User: A phenylalanine on the target, a DUF6922 domain-containing protein from Chloroflexota, sits where two helices and a loop of a 66-residue minibinder meet. What surrounds it?

The target sequence is MNDENRLPKSAYRYFWEIDPAQLDVSAHPRYVIERLLEYGDFPELRWLFRRFPREQIVDTLKRSRQLSRRRAAFWALYFDVPSHSVRCLQKPFHQQRDAIWPY

The starting binder is NEEEEERKELAKLAIEEIEEMMKSLNDEERKYAKELKEVIEEYIKKGSKEALAKALVKIPKKILEQ

A model of the two together, with the target as the first chain:
Amino acid sequence: MNDENRLPKSAYRYFWEIDPAQLDVSAHPRYVIERLLEYGDFPELRWLFRRFPREQIVDTLKRSRQLSRRRAAFWALYFDVPSHSVRCLQKPFHQQRDAIWPY
Amino acid sequence: NEEEEERKELAKLAIEEIEEMMKSLNDEERKYAKELKEVIEEYIKKGSKEALAKALVKIPKKILEQ
Repeated sequence: MNDENRLPKSAYRYFWEIDPAQLDVSAHPRYVIERLLEYGDFPELRWLFRRFPREQIVDTLKRSRQLSRRRAAFWALYFDVPSHSVRCLQKPFHQQRDAIWPY
Repeated sequence: NEEEEERKELAKLAIEEIEEMMKSLNDEERKYAKELKEVIEEYIKKGSKEALAKALVKIPKKILEQ
């Protein structure tokens, strides 16, 4: 039984691009982690923390470009990571526009 | 300073997310979420990260890592 390679059914609603019942979780870990960090309620988040090492979840948080600022802020505090190490909390477009704009 | 103001902004955003999450929590989970929110609010006022770090380890484990 490969239950740990399949999403819990309560998470299916968050994976609209594919058939979530057929998703191989071990083959697409960043996609799964990223989507659940953004959209998961506590049952899906509990599954996420049981399924993946904390270090892998933190690495995904830092590298993701798909998280809302609000969710990324919560996770940065949760994991005690500096905001400048989290791509979704960096302000490159505002700072780039301001730097370009003033000249 | 700019780092302190950014940390306060991010903490405010985290409080907003916790409030949204509380809508789907049972009574026991909501109690822990309220406690976490209070610790974050104290961090914003006083800047002490020690209490925040302890709460962020202990409280979410009771919700997320059971």

Expert: That is the target's Phe42, in a mostly helical site where Leu45, Phe49, Phe74, Trp75, Leu77 and Tyr78 offer nonpolar surface and Arg46, Arg54, Arg69, Arg70 and Arg71 supply positive charge. The structures and binding effects here may be plausible, but all are computed and none is measured.

User: Each round is compared with the baseline, the best design so far. What does Leu64Glu do, in the binder's third helix?

Expert: Leu64 rests against the target's Phe42, Leu45, Phe49 and Tyr78. With glutamate, predicted binding is weaker, and no reliable pose emerges. A charge probably suits this oily pocket less well than leucine does.

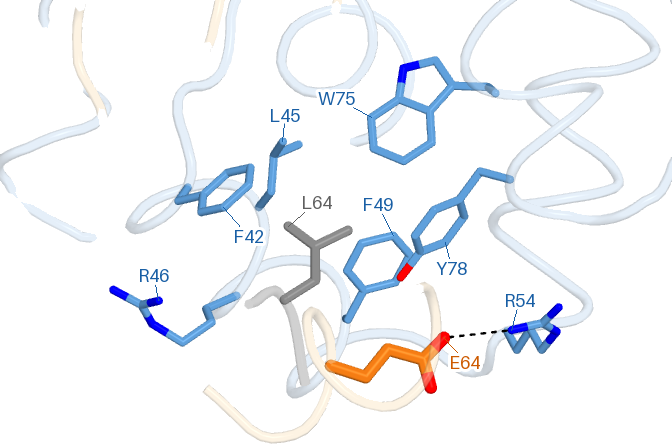
Leu64Glu near the target's Phe42, Leu45, Phe49 and Tyr78, with the old side chain gray, the new one orange and target residues blue. These views use one predicted model apiece and draw its polar contacts as dashes; some don't hold up in repeat predictions, and the text doesn't count them.

User: What about its neighbor, with Ile63Asn?

Expert: Ile63 lies on the target's Phe42 and makes a backbone hydrogen bond to Arg46. The mutation is predicted to be deleterious, and the binder's placement becomes uncertain. Asparagine has the same backbone groups, so the likelier cost is lost nonpolar contact.

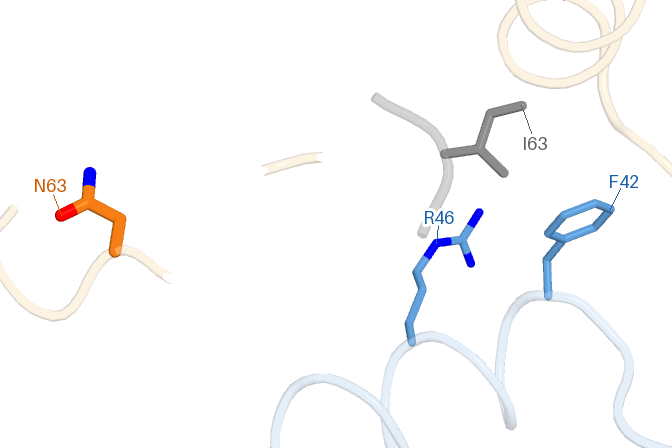
Ile63Asn near the target's Phe42 and Arg46, with the variant laid onto the earlier design's pose.

User: And Arg7Glu, in the first helix?

Expert: Arg7 has no consistent contact with the target. The swap is a predicted gain and enters the baseline. Glu7 hydrogen-bonds to the target's Ser83, while the binder's Lys49 loses its salt bridge to Asp80. The new bond may help, as may a more negative charge beside an arginine-rich site.

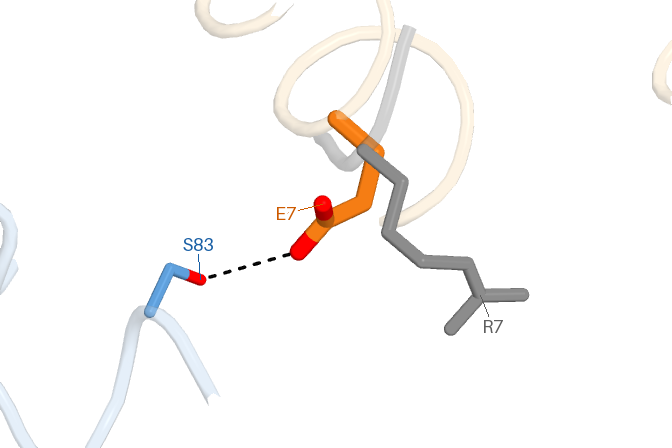
Arg7Glu and the target's Ser83.

User: How does Glu29Asp fare in the second helix?

Expert: Glu29 forms a salt bridge with the target's Arg46. Aspartate is predicted to stabilize the complex, and it is carried forward. It keeps the bridge and also touches Phe42, while the binder's Met21 reaches Arg71 and Glu7 lets go of Ser83. Perhaps the shorter acid allows a closer fit.

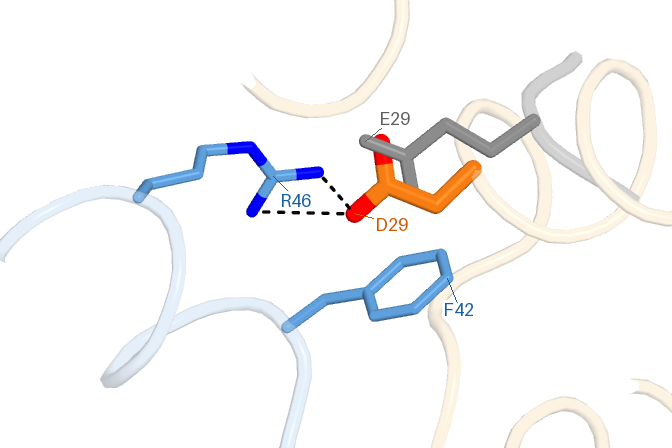
Glu29Asp with the target's Phe42 and Arg46.

User: What does Leu64Glu do on this baseline?

Expert: Here Leu64 touches the target's Phe42, Leu45, Phe49, Trp75 and Tyr78. This time the mutation is predicted to be neutral, and leucine stays. Glu64 lies against Phe49 and Tyr78 and hydrogen-bonds to the latter. The binder's Glu65 loses its bridge to Arg54, but Ala33 and Leu36 reach Phe42 and Phe74, which may compensate. The same mutation can evidently fare differently in different backgrounds.

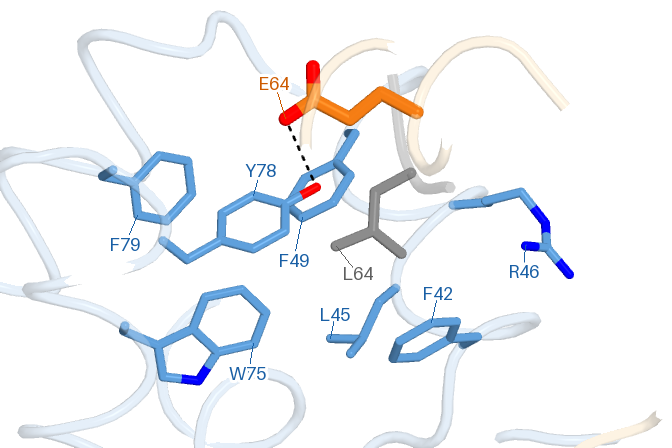
Leu64Glu among the target's Phe42, Leu45, Phe49, Trp75 and Tyr78.

User: What about Glu6Ile, near the binder's N-terminus?

Expert: Glu6 only grazes the target's Leu89. Predicted binding is essentially unchanged, so the baseline stands. Isoleucine finds no lasting partner, though Glu7 regains its bond to Ser83. This position seems too peripheral to benefit from a nonpolar side chain.

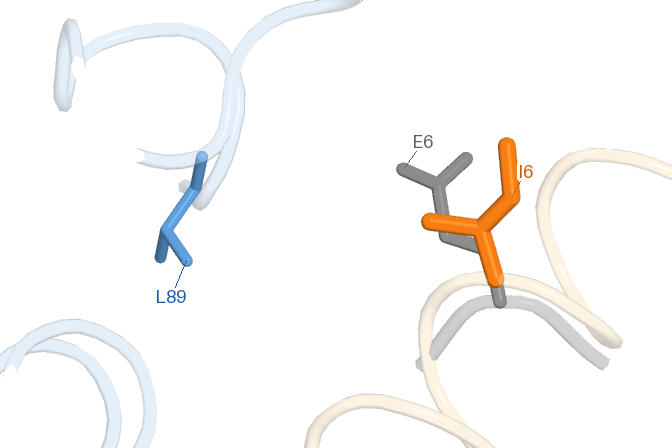
Glu6Ile and the target's Leu89.

User: And Met21Gln, late in the first helix?

Expert: Met21 nestles against the target's Phe42, Arg71 and Phe74. The mutation is predicted to be neutral and is not kept. Gln21 just brushes Gly40, Phe42 and Arg71, while the binder's Leu52 settles on Leu77. A flexible side chain of similar size apparently fits, even if polar.

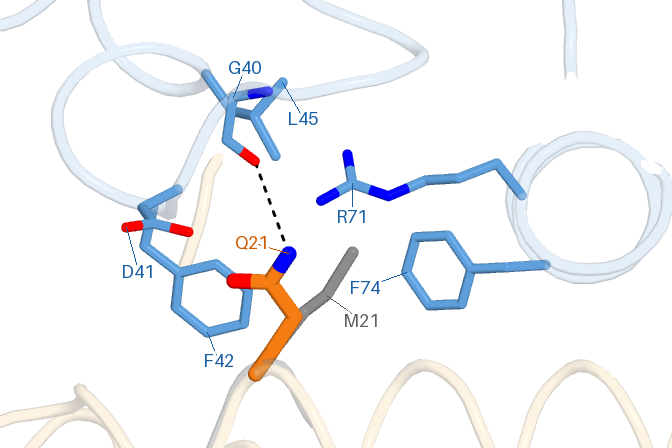
Met21Gln near the target's Gly40, Phe42, Arg71 and Phe74.

User: What happens with Leu36Phe, in the second helix?

Expert: Leu36 makes no regular contact with the target. The variant is expected to be a stronger binder and becomes the baseline. Phe36 reaches the target's Phe74, Leu77 and Tyr78, and the binder's Pro60 gains a backbone hydrogen bond to Tyr78; the bond from Glu7 to Ser83 also appears. The larger ring probably fills space that leucine leaves open.

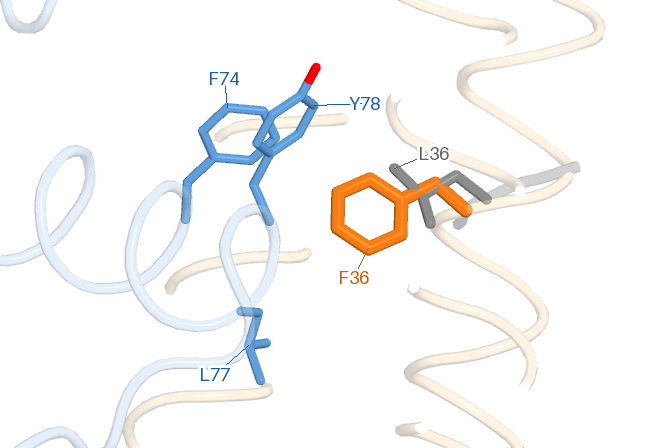
Leu36Phe with the target's Phe74, Leu77 and Tyr78.

User: How about Met21Tyr?

Expert: In this baseline Met21 touches the target's Arg71 and Phe74. Tyrosine brings a large predicted loss and is dropped. It hydrogen-bonds to the backbone of Gly40 and meets Phe42 and Arg71, but leaves Phe74, and the binder's Phe36 comes off Leu77. Since glutamine is tolerated, the trouble is more likely the rigid, bulky ring than polarity.

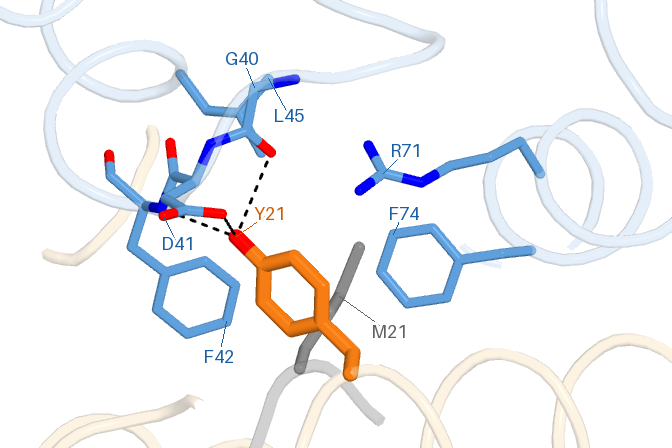
Met21Tyr near the target's Gly40, Phe42, Arg71 and Phe74.

User: And Glu16Met, in the same helix?

Expert: Glu16 leans on the target's Arg70. The predictions show no real change, and glutamate remains. Met16 makes a backbone hydrogen bond to that arginine, suggesting that the charge here is dispensable.

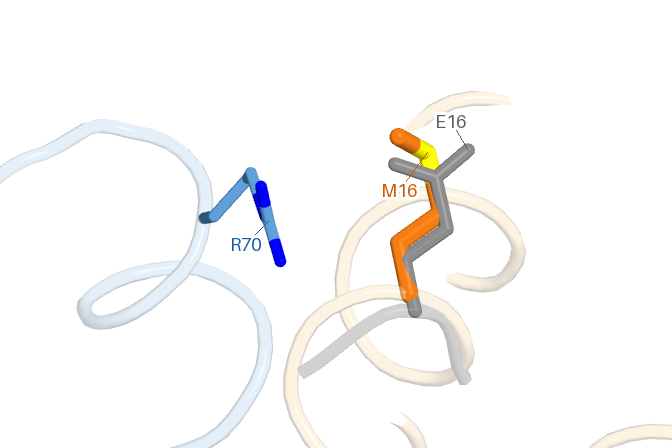
Glu16Met beside the target's Arg70.

User: What does Glu65Val do, near the C-terminus?

Expert: Glu65 lies along the target's Phe49, Arg54 and Tyr78, with a salt bridge to Arg54 and a hydrogen bond to Tyr78. Valine is predicted to destabilize the complex, so Glu65 stays. Val65 holds on to none of these partners, presumably lacking both the reach and the carboxylate.

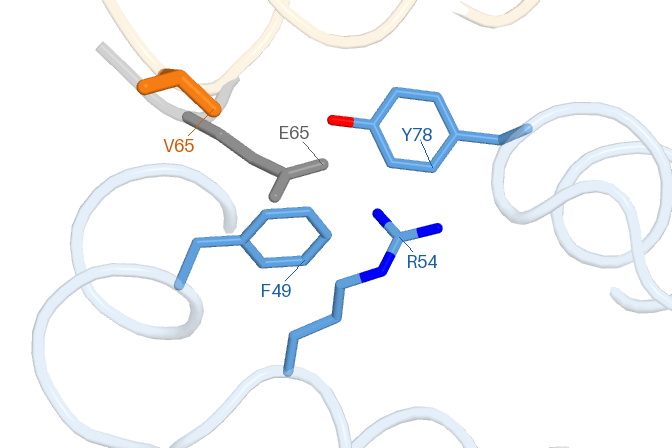
Glu65Val with the target's Phe49, Arg54 and Tyr78.

User: What about Leu25Val, in the loop after the first helix?

Expert: Leu25 sits against the target's Phe42. Predicted binding is weaker with valine, and the baseline holds. Val25 still touches Phe42, now joined by the binder's Ala33, but Phe36 loses Leu77. The shorter side chain may shift how the binder sits.

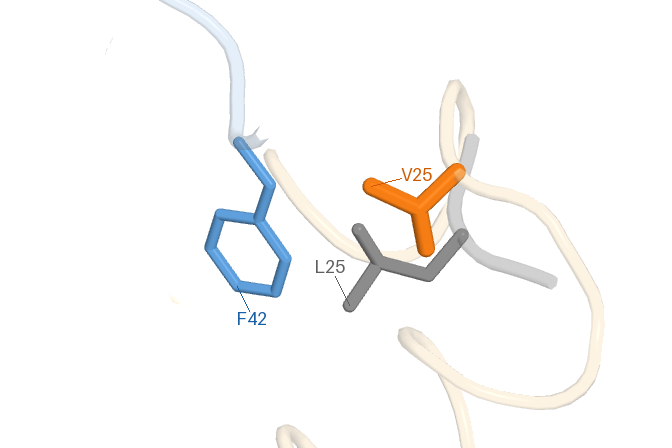
Leu25Val beside the target's Phe42.

User: And Leu64Asp?

Expert: Leu64 still occupies the pocket formed by the target's Phe42, Leu45, Phe49, Trp75 and Tyr78. This is a predicted loss and is set aside. Asp64 only skims Phe49, Arg54 and Tyr78. The binder's Ile63 picks up Phe49 and Tyr78, but Glu65 loses its salt bridge and hydrogen bond. A short, charged side chain probably leaves the pocket poorly filled.

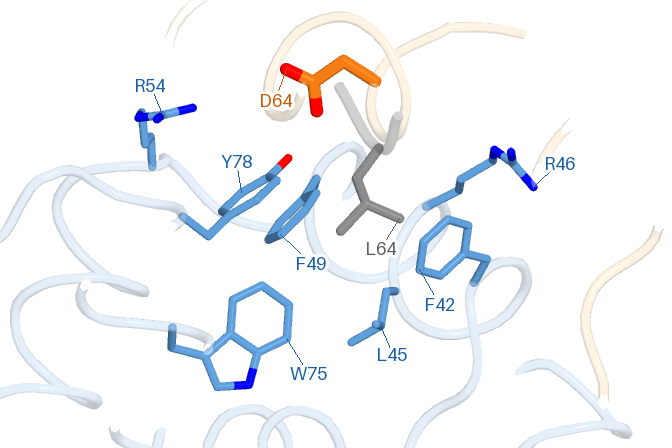
Leu64Asp near the target's Phe42, Leu45, Phe49, Arg54, Trp75 and Tyr78.

User: How does Leu52Ser fare, earlier in the third helix?

Expert: Leu52 has only a glancing contact with the target's Leu77. The variant is expected to be a weaker binder and is not kept. Ser52 stays clear of the target, but so small a change in contact hardly explains the result. Leucine may help hold the binder's own helices together.

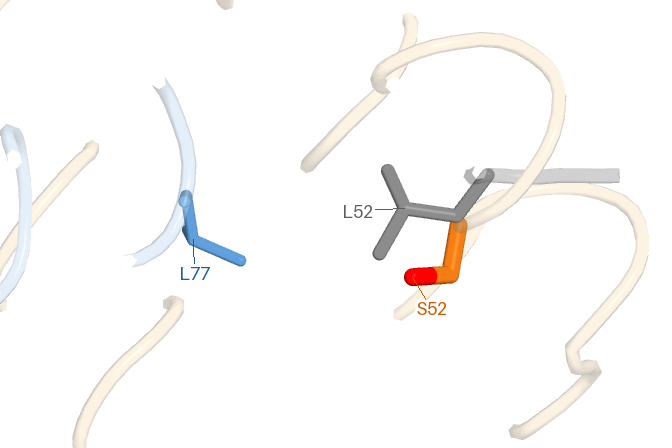
Leu52Ser and the target's Leu77.

User: What about Leu10Ala, in the first helix?

Expert: Leu10 rests on the target's Ala73 and Leu89. Trimming it is predicted to be neutral, leaving the baseline as it is. Ala10 lightly touches Ala73 and Ser83, while the binder's Glu7 moves against Pro82 and Ser83 and bonds to the latter's backbone, possibly making up the difference.

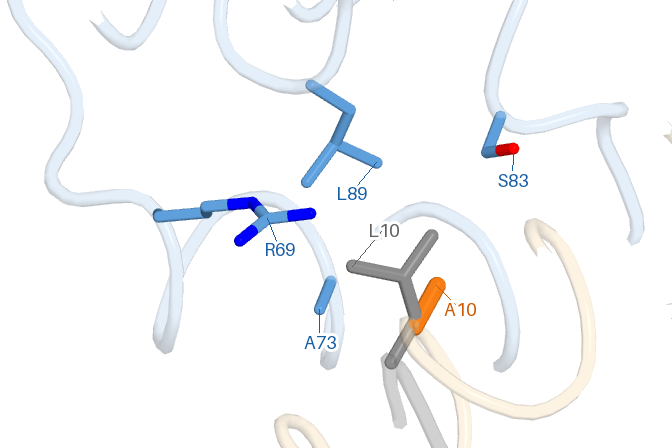
Leu10Ala near the target's Ala73, Ser83 and Leu89.

User: And Ala14Asp, one turn along?

Expert: Ala14 touches the target's Phe74. Aspartate is predicted to be strongly deleterious and is discarded. No dependable pose is found, but a larger, charged group pressed against an aromatic ring would likely be both crowded and cut off from water.

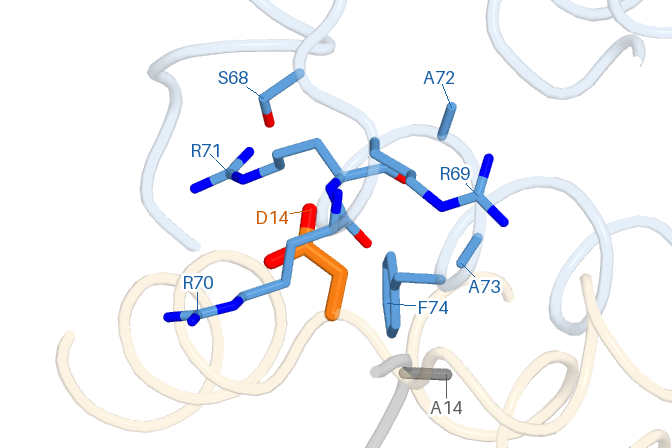
Ala14Asp near the target's Arg70, Ala73 and Phe74, with the variant laid onto the earlier design's pose.

User: What does Leu64Gln do?

Expert: It replaces the same leucine among the target's Phe42, Leu45, Phe49, Trp75 and Tyr78. Predicted binding is much weaker, so leucine stays. Gln64 touches Phe49 and hydrogen-bonds to Tyr78, while the binder's Glu65 loses its hold on Phe49, Arg54 and Tyr78. Glutamine is uncharged, so lost nonpolar packing seems to matter more than charge. The contacts do not explain why it fares worse than the acids.

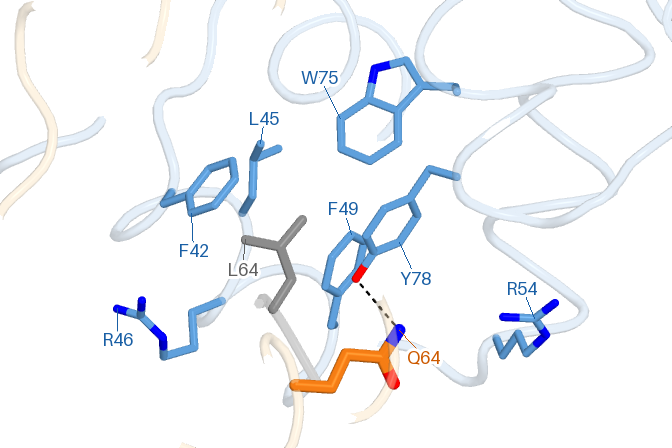
Leu64Gln near the target's Phe42, Leu45, Phe49, Arg54, Trp75 and Tyr78.

User: And Ile40Val, in the second helix?

Expert: Ile40 contacts the target's Leu77. The mutation is predicted to be beneficial and joins the baseline. Val40 itself has no stable target contact, but the binder's Met22 now meets Phe42, and Val57 meets Leu77 and Tyr78. Meanwhile Ala14 and Phe36 leave Phe74, and Asp29 leaves Phe42. The gain seems indirect, perhaps because the smaller side chain lets the helices settle differently.

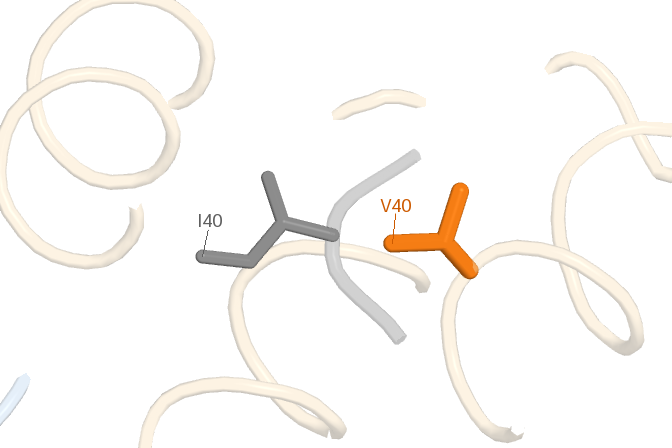
Ile40Val, with the old binder laid onto the new pose and no target residue close enough to be drawn.

User: Which design comes out best overall?

Expert: The one combining Arg7Glu, Glu29Asp, Leu36Phe and Ile40Val. It is expected to be a much stronger binder than the starting design, and its interface is modelled with confidence.

Its sequence is NEEEEEEKELAKLAIEEIEEMMKSLNDEDRKYAKEFKEVVEEYIKKGSKEALAKALVKIPKKILEQ

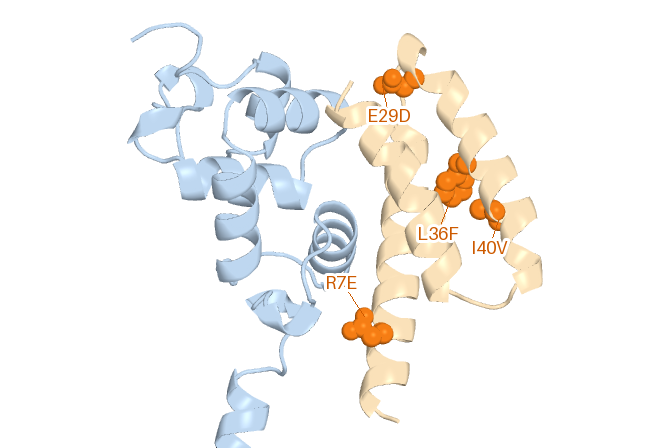
The whole final complex, with the target pale blue, the binder pale orange and side chains that differ from the start as orange spheres.

User: So what does this target want from a binder?

Expert: The predictions favor nonpolar cover for the target's aromatic residues. The binder's Leu64 fills the pocket beside Phe49 and Trp75, while Leu25 and Ile63 cover Phe42. In the final model, Ile18 and Met21 lie on Phe74, and Val57 and Pro60 on Tyr78. Phe36, Val40 and Leu52 are favored too, although none keeps a steady target contact there, so they may shape the binder itself.

Around this core, the predictions favor acids that reach the target's arginines: Asp29 for Arg46 and Glu65 for Arg54. Glu17 pairs with Arg70 and Arg71, though no round tests it. Glutamate is preferred to arginine at binder position 7, while positions 6, 10 and 16 tolerate the changes tried.

They suggest keeping position 14 small and uncharged and position 21 flexible, and avoiding polar side chains at 52, 63 and 64, a bulky ring at 21, and shortening Leu25 or Glu65 to valine.